The target is a GGDEF domain-containing protein from Aeromonas caviae, and its sequence here may represent just one domain: MLLLDVDHFKKVNDQLGHHVGDSVLTGVAQCIEEQLRSLDRVGRNGGEEFLVLLPDTLLGEAVEVAERIRLAVACLEIEGVPADHPIHISIGCAQYKPEDDNLGELVRRADEAMYEAKLAGRNRVMTAR

The starting design is a minibinder of 63 residues: MIVYKVTLIIFDPDGDEHANVDFELKDEQEAKDLKAMLKDMWEGGYPKSGYTYELTLEPVERN

A model of the two together, with the target as the first chain:
């Protein structure tokens, strides 16, 4: 599982307007889907977060998918976004463990990893413990 | 256009919303399969944490 958040999204809306912010979210969603396999799923989690499901995927493979997404988003060209200020995302990566009580615990671990990615300077992938 | 929206809402042990995730799919059978997979992922664990969930599938019109 990946939990992804658009870095500085409030600033994008405040400085470039909500129509540009909406274009950013649409472009990021499409970019994520382009990196996924046919059985993978992406969903919107609130306004600026995305949740990605990676069935039958080991942690190392999930990190590789997350890094592909991160780099592809950094290369996006979105109307209204200056080319010298690209959009970035922070990603938390967690693998389901037999010890997890449910999907809620998996999401919590991914969220903590994503928060650590933001604290470490954003625009990076962090793995859950 | 009709899309099929699978919604997963996760509540923390205090009953507060922890996650609210919308997945939109164009194919109804794929949406049903996703809902079944999410249910299996939830019910495959041992429920000690106090987290709960709601899971729905509904058709939605998109312009």
């Amino acid at each position: 599982m990946l939990l992804l958040d658009v870095d500085h999204f409030k600033k994008v809306n405040d400085q470039l307007g909500h129509h540009v912010g909406d274009s950013v979210l649409t472009g990021v969603a499409q970019c994520i889907e382009e990196q996924l396999r046919s059985l993978d799923r992406v969903g919107r989690n609130g306004g600026e977060e995305f949740l990605v499901l990676l069935p039958d995927t080991l942690l190392g493979e999930a990190v590789e998918v997350a890094e592909r997404i991160r780099l592809a988003v950094a290369c996006l060209e979105i109307e209204g976004v200056p080319a010298d200020h690209p959009i970035h995302i922070s990603i938390g990566c967690a693998q389901y463990k037999p010890e997890d009580d449910n999907l809620g615990e998996l999401v919590r671990r991914a969220d903590e990893a994503m928060y650590e990615a933001k604290l470490a300077g954003r625009n990076r992938v962090m793995t859950a413990r | 256009m009709i899309v099929y929206k699978v919604t997963l809402i996760i509540f923390d042990p205090d009953g507060d919303e922890h996650a609210n995730v919308d997945f939109e799919l164009k194919d109804e059978q794929e949406a049903k399969d996703l809902k079944a997979m999410l249910k299996d992922m939830w019910e495959g664990g041992y429920p000690k944490s106090g987290y709960t969930y709601e899971l729905t599938l509904e058709p939605v019109e998109r312009n």

The site has two parts. In one, the binder's second strand runs alongside target residues Arg41 to Asn45, with target Leu51 and Leu53 close by. In the other, the binder's helix and the loop after it meet target Asp101 and Asn102 and the helix that begins at Leu103. All structures, and all judgements of whether binding rises, falls or holds, come from computation rather than measurement. Each variant is made from, and compared with, the best design so far, called the reference.

Would you say F23V is a favourable change for binding the target? No, it is predicted to be highly unfavourable. Binder Phe23, on the second strand, lies against target Arg41, Val42, Gly43, Leu51 and Leu53. With valine, no reliable bound arrangement emerges. The likely reason is that a short, branched side chain cannot cover the largely nonpolar patch that the ring spans.

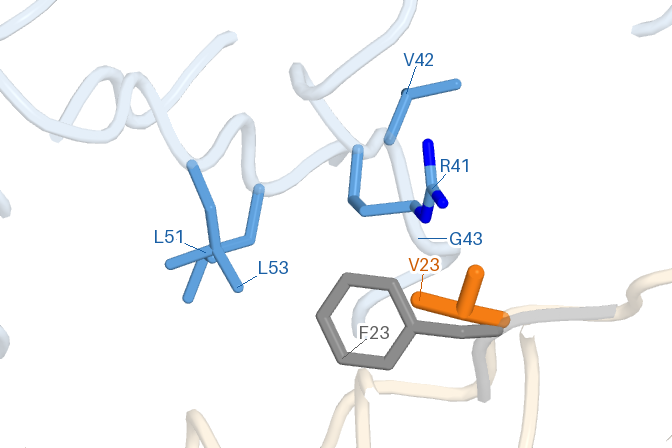
F23V, laid onto the earlier design's pose, near target Arg41, Val42, Gly43, Leu51 and Leu53, with the old side chain gray, the new one orange and target residues blue. Only one of the repeated predictions is pictured each time, with dashes for its possible hydrogen bonds; the description keeps to bonds found in a majority of the models.

What is your verdict on Y46N: tighter, looser or the same? Tighter, by prediction. Tyr46, in the binder's loop, makes a main-chain hydrogen bond with target Asp101. Asn46 keeps it, adds another with Pro98 and rests against Asp100 and Asp101. Binder Ile10 also reaches target Leu103, and binder Met41 reaches Tyr96. A compact polar residue probably lets the loop settle closer to this acidic stretch. This variant becomes the reference.

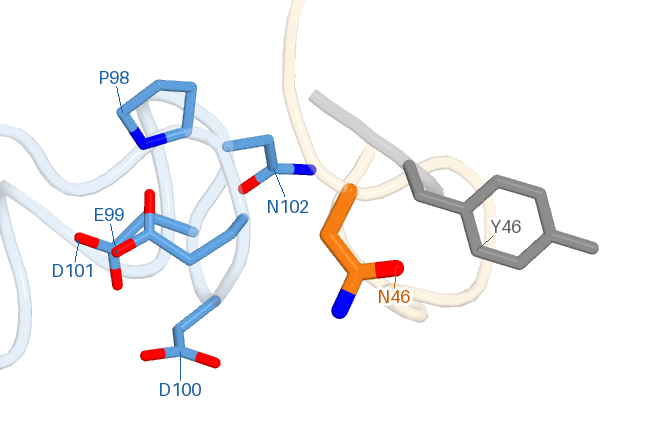
Y46N beside the target stretch from Pro98 to Asn102.

Following P47Q, how does the binder compare with the reference? It is predicted to bind comparably. Neither proline nor glutamine at this loop position keeps a lasting contact with the target, and the loop appears not to need proline's rigidity. The reference stays.

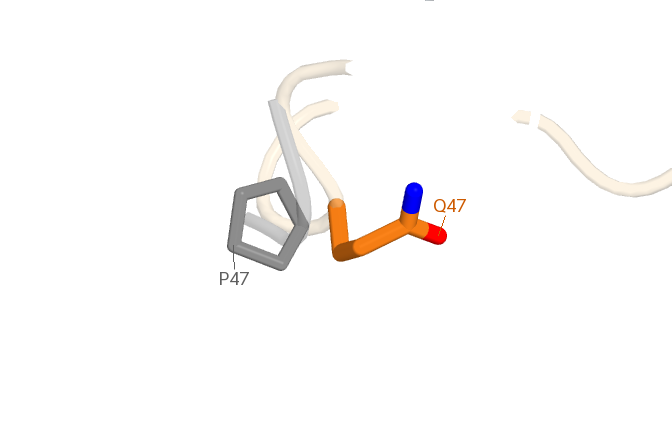
P47Q, with no target residue close enough to be drawn.

Could S49N cost the binder some of its grip? No, the modelled grip stays about as before. Binder Ser49, in the same loop, hydrogen-bonds to target Asn102. Asparagine preserves the bond and also touches Glu105, so either small polar side chain seems to serve. Ser49 is retained.

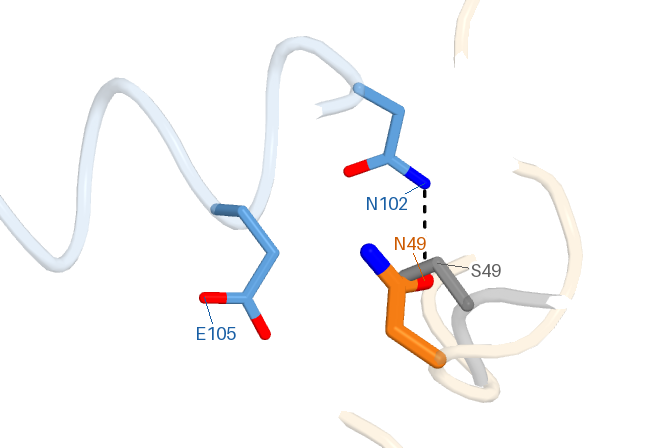
S49N near target Asn102 and Glu105.

What consequence does L34N have for binding? Predicted binding becomes much weaker. Leu34, on the binder's helix, rests against target Arg41. Asparagine still touches it, but the salt bridge from binder Glu30 to Arg41 disappears, and a new hydrogen bond from binder His18 to the backbone of target Gly104 does not compensate. Leucine may provide a nonpolar support that holds the arginine and the helix in position for that charge pair.

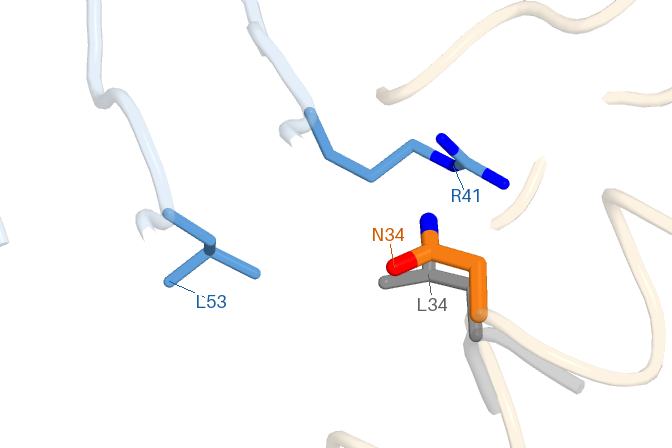
L34N near target Arg41 and Leu53.

Might I ask whether I10R+L25S favours binding? No, the pair is computed to be very unfavourable, and the model finds no dependable way to dock the variant. In the reference, Ile10 on the binder's first strand meets target Leu103, Gly104 and Val107, while Leu25 on the second strand meets Arg41. Putting a charge against a nonpolar surface could be harmful, as could trading leucine for a small polar residue, but their shares cannot be separated.

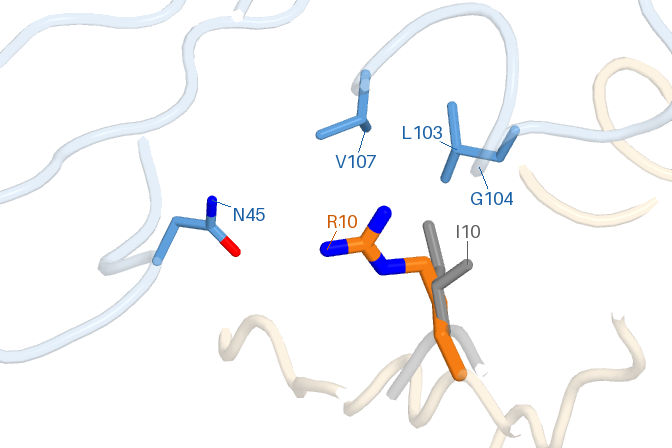
I10R near target Asn45, Leu103, Gly104 and Val107.

Is binding tighter, looser or the same with H18M? About the same, in the prediction. His18, on the binder's second strand, lies against target Val107 and Arg108 and hydrogen-bonds to the backbone of Arg108. Methionine keeps the packing without the bond, and binder Ile10 slips off target Leu103. Covering this part of the helix seems to be enough. The reference keeps His18.

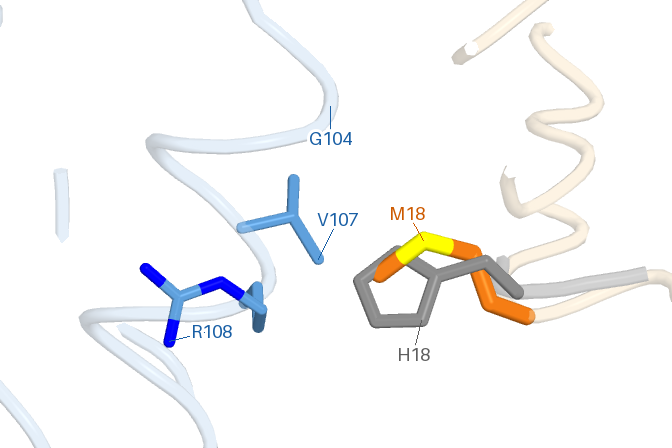
H18M near target Gly104, Val107 and Arg108.

How does the binder compare with the reference after G44W? It is expected to bind worse. Gly44, in the binder's helix, only grazes target Tyr96 and Pro98. Tryptophan does pack against Tyr96, but binder Met41 loses its own contact there, and binder Asn46 loses its main-chain bond with Pro98. The bulky ring plausibly crowds out a close approach that glycine allows.

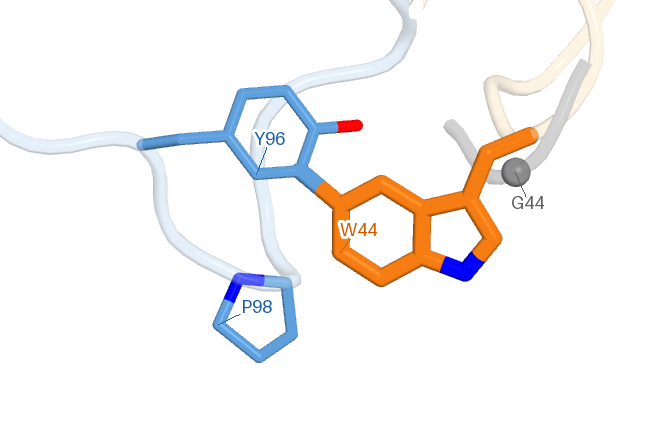
G44W near target Tyr96 and Pro98.

Could L25P+Y51L loosen the binder's hold? No, the predicted hold is roughly unchanged. Binder Pro25 gives up leucine's contact with target Arg41, while binder Glu30 gains packing against that arginine. In the binder's loop, Leu51 keeps tyrosine's contact with target Gly104 but not with Glu105. Binder Met41 and Ser49 gain hydrogen bonds to target Leu103 and Glu105 respectively, while binder Ile10 and His18 lose some packing on the target helix. Gains and losses may cancel, and neither mutation is carried forward.

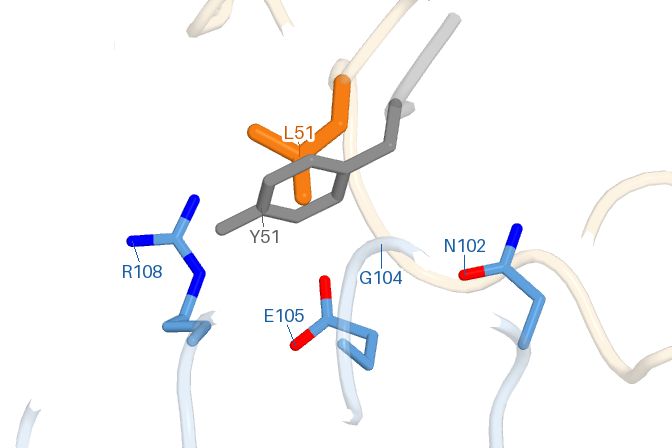
Y51L near target Asn102, Gly104, Glu105 and Arg108.

What does L25A do to binding? Binding becomes weaker in the model. Binder Ala25 makes no lasting contact with target Arg41, but neither did proline, so that alone is an incomplete explanation. Here the salt bridge from binder Glu30 to Arg41 also goes, along with the contacts of binder Met41 with target Tyr96 and binder Asn46 with Pro98. Position 25 may influence how the rest of the binder is seated.

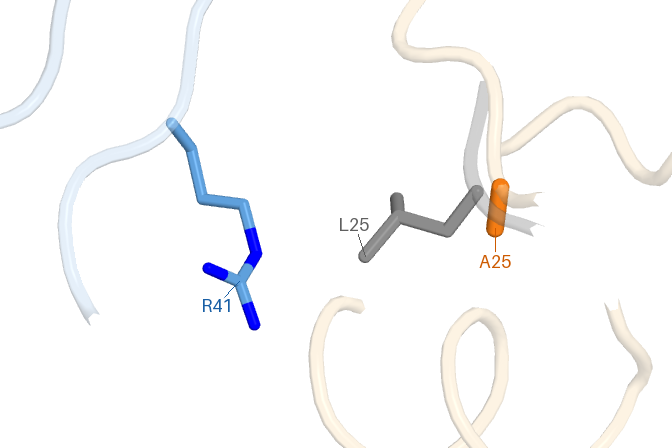
L25A near target Arg41.

Could you say whether W42Q+P47Q is a favourable change? Yes, it is predicted to be favourable. Trp42, on the binder's helix, covers target Asn102, Leu103 and Gly104. Glutamine still packs against Asn102 and Leu103 and adds a hydrogen bond to the Leu103 backbone. Binder Gln47 merely brushes Asn102, while binder Asn46 gains hydrogen bonds to Glu99 and Asn102. Since P47Q alone was neutral, the gain points to W42Q, at least in this pairing. The first turn of a helix exposes unpaired backbone NH groups, which a slim amide is probably well suited to meet. Both mutations enter the reference.

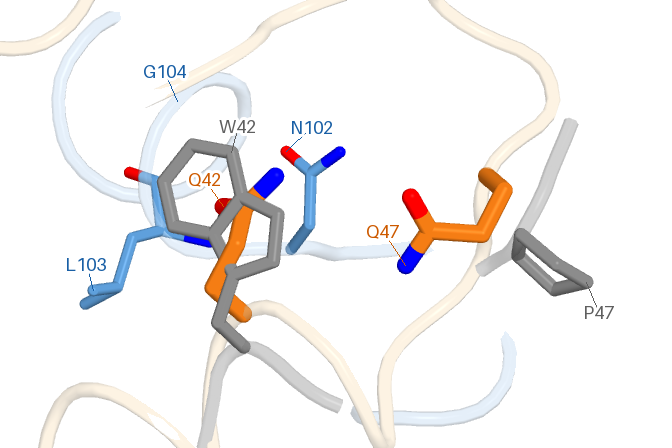
W42Q+P47Q near target Asn102, Leu103 and Gly104.

And your verdict on K48E+E54K: tighter, looser or the same? Tighter, as computed. Neither position 48 in the binder's loop nor position 54 on its third strand holds a steady contact with the target, before or after. Elsewhere, binder Met41 gains a main-chain bond with target Leu103, and binder Asn46 and Gln47 gain bonds with Asn102, while binder Ile10 and His18 lose some packing on the target helix. The contacts do not reveal how the charge reversals act or which matters. Both are kept in the new reference.

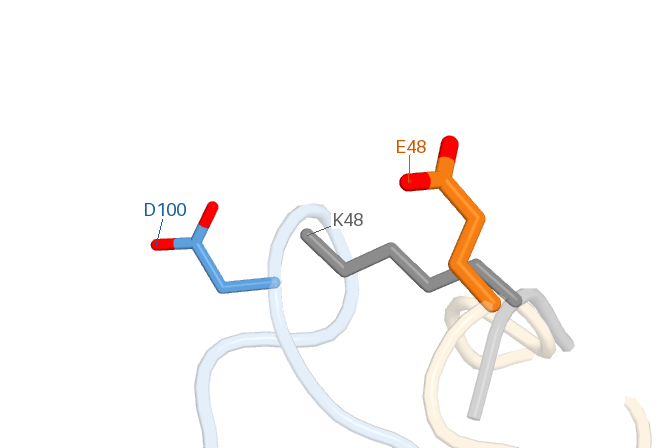
K48E near target Asp100.

Following N20K+M41P, how does the binder measure up to the reference? It is predicted to bind far worse. On the binder's second strand, Lys20 keeps the backbone bond that Asn20 makes to target Asn45 but drops the one with Gly46. On the helix, binder Met41 packs against and hydrogen-bonds with target Tyr96 and Leu103, and proline does none of this. Binder Glu30 also loses its salt bridge to target Arg41, and binder Gln42 its bond to Leu103. Proline lacks a backbone NH and can distort a helix, which makes it a suspect, though either mutation could contribute.

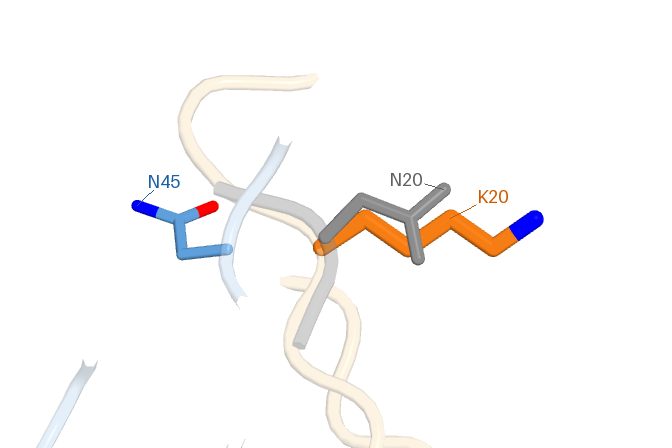
N20K near target Asn45.

Could M41F+Q47L cost the binder some of its grip? Yes, the modelled grip loosens greatly. Binder Phe41 packs widely, against target Tyr96, Asn102, Leu103 and Leu106, but lacks methionine's backbone bonds. Binder Leu47 cannot make glutamine's side-chain bond to Asn102. Binder Met37 also leaves target Leu53 and Pro55, and binder Gln42 loses its bond to Gly104. Extra nonpolar contact, here and at binder Ile10 and His18, apparently cannot replace what is lost, though the blame cannot be assigned to one mutation.

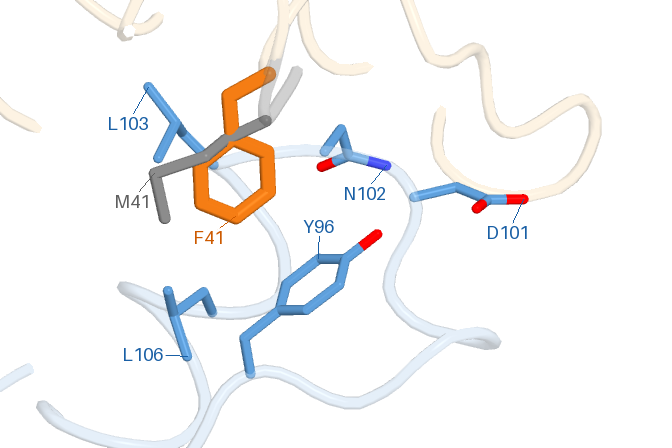
M41F near target Tyr96, Asp101, Asn102, Leu103 and Leu106.

What consequence does Q42Y+Q47N have? Binding is expected to weaken. Binder Tyr42 still rests on target Asn102 and Leu103 but lacks glutamine's hydrogen bonds to the backbone of Leu103 and Gly104. Binder Asn47 preserves the bond to Asn102. Binder Met41 loses its main-chain bond with Leu103, and binder Asn46 its packing on Glu99. This fits the earlier preference for an amide over a ring at position 42, although the shorter residue at 47 may play a part.

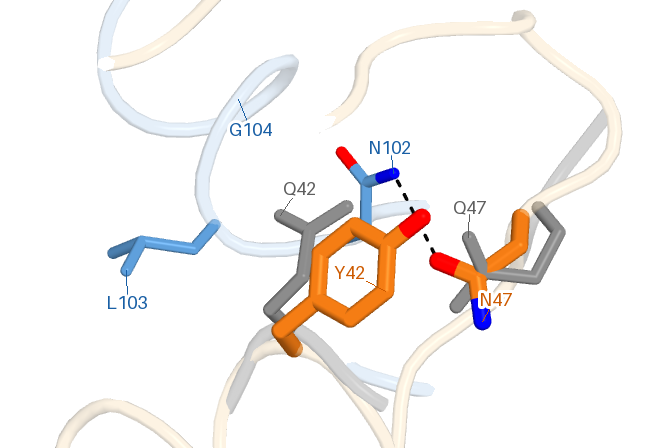
Q42Y+Q47N near target Asn102, Leu103 and Gly104.

Would you call L25F a favourable change for binding? No, it is predicted to be strongly unfavourable. Phenylalanine touches target Arg41 just as leucine does, but binder Leu34 loses its contact with Arg41, and binder Met37 comes away from target Leu53 and Pro55. The ring may push the binder's helix out of place. Taken with the alanine and proline variants, this suggests that fit at position 25 matters more than simply touching the arginine.

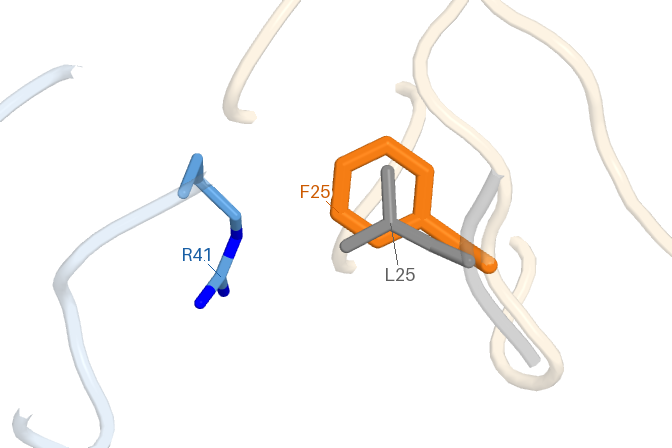
L25F near target Arg41.

The best design overall carries W42Q+Y46N+P47Q+K48E+E54K and is predicted to bind far better than the start, with a confidently modelled interface. Its sequence is: MIVYKVTLIIFDPDGDEHANVDFELKDEQEAKDLKAMLKDMQEGGNQESGYTYKLTLEPVERN

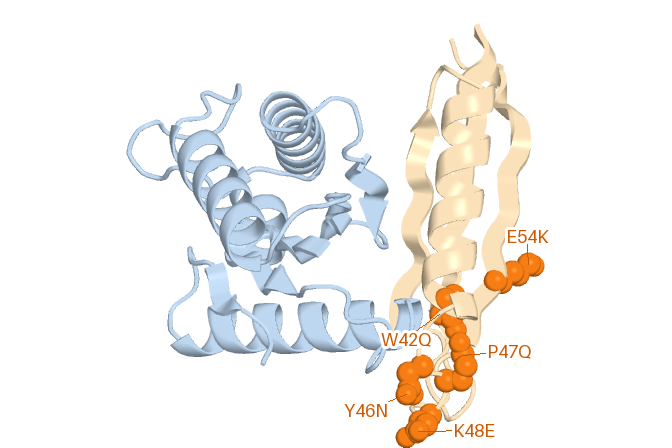
The whole final complex, with the target pale blue, the binder pale orange and the side chains that differ from the start shown as orange spheres.

On the strand side of the site, the predictions favour a binder whose residues 20 and 22 make backbone bonds to target Arg44, Asn45 and Gly46, with a large nonpolar ring, Phe23, over the patch around Gly43, Leu51 and Leu53. Around target Arg41 they favour binder Leu25 and Leu34 together with the Glu30 salt bridge. Valine at 23, asparagine at 34, and alanine or phenylalanine at 25 are best avoided.

From target Tyr96 to Gly104, the predictions favour close hydrogen bonding to the backbone over added bulk. That means amides at binder positions 42 and 46, room left by Gly44, and probably a flexible methionine at 41. Aromatic residues at 42, 44 and 46 fare worse, as do the paired changes that replace Met41 or put arginine at 10. Binder positions 18, 47 and 49 accept some substitution, while Glu48 and Lys54 help as a pair for reasons the contacts leave open.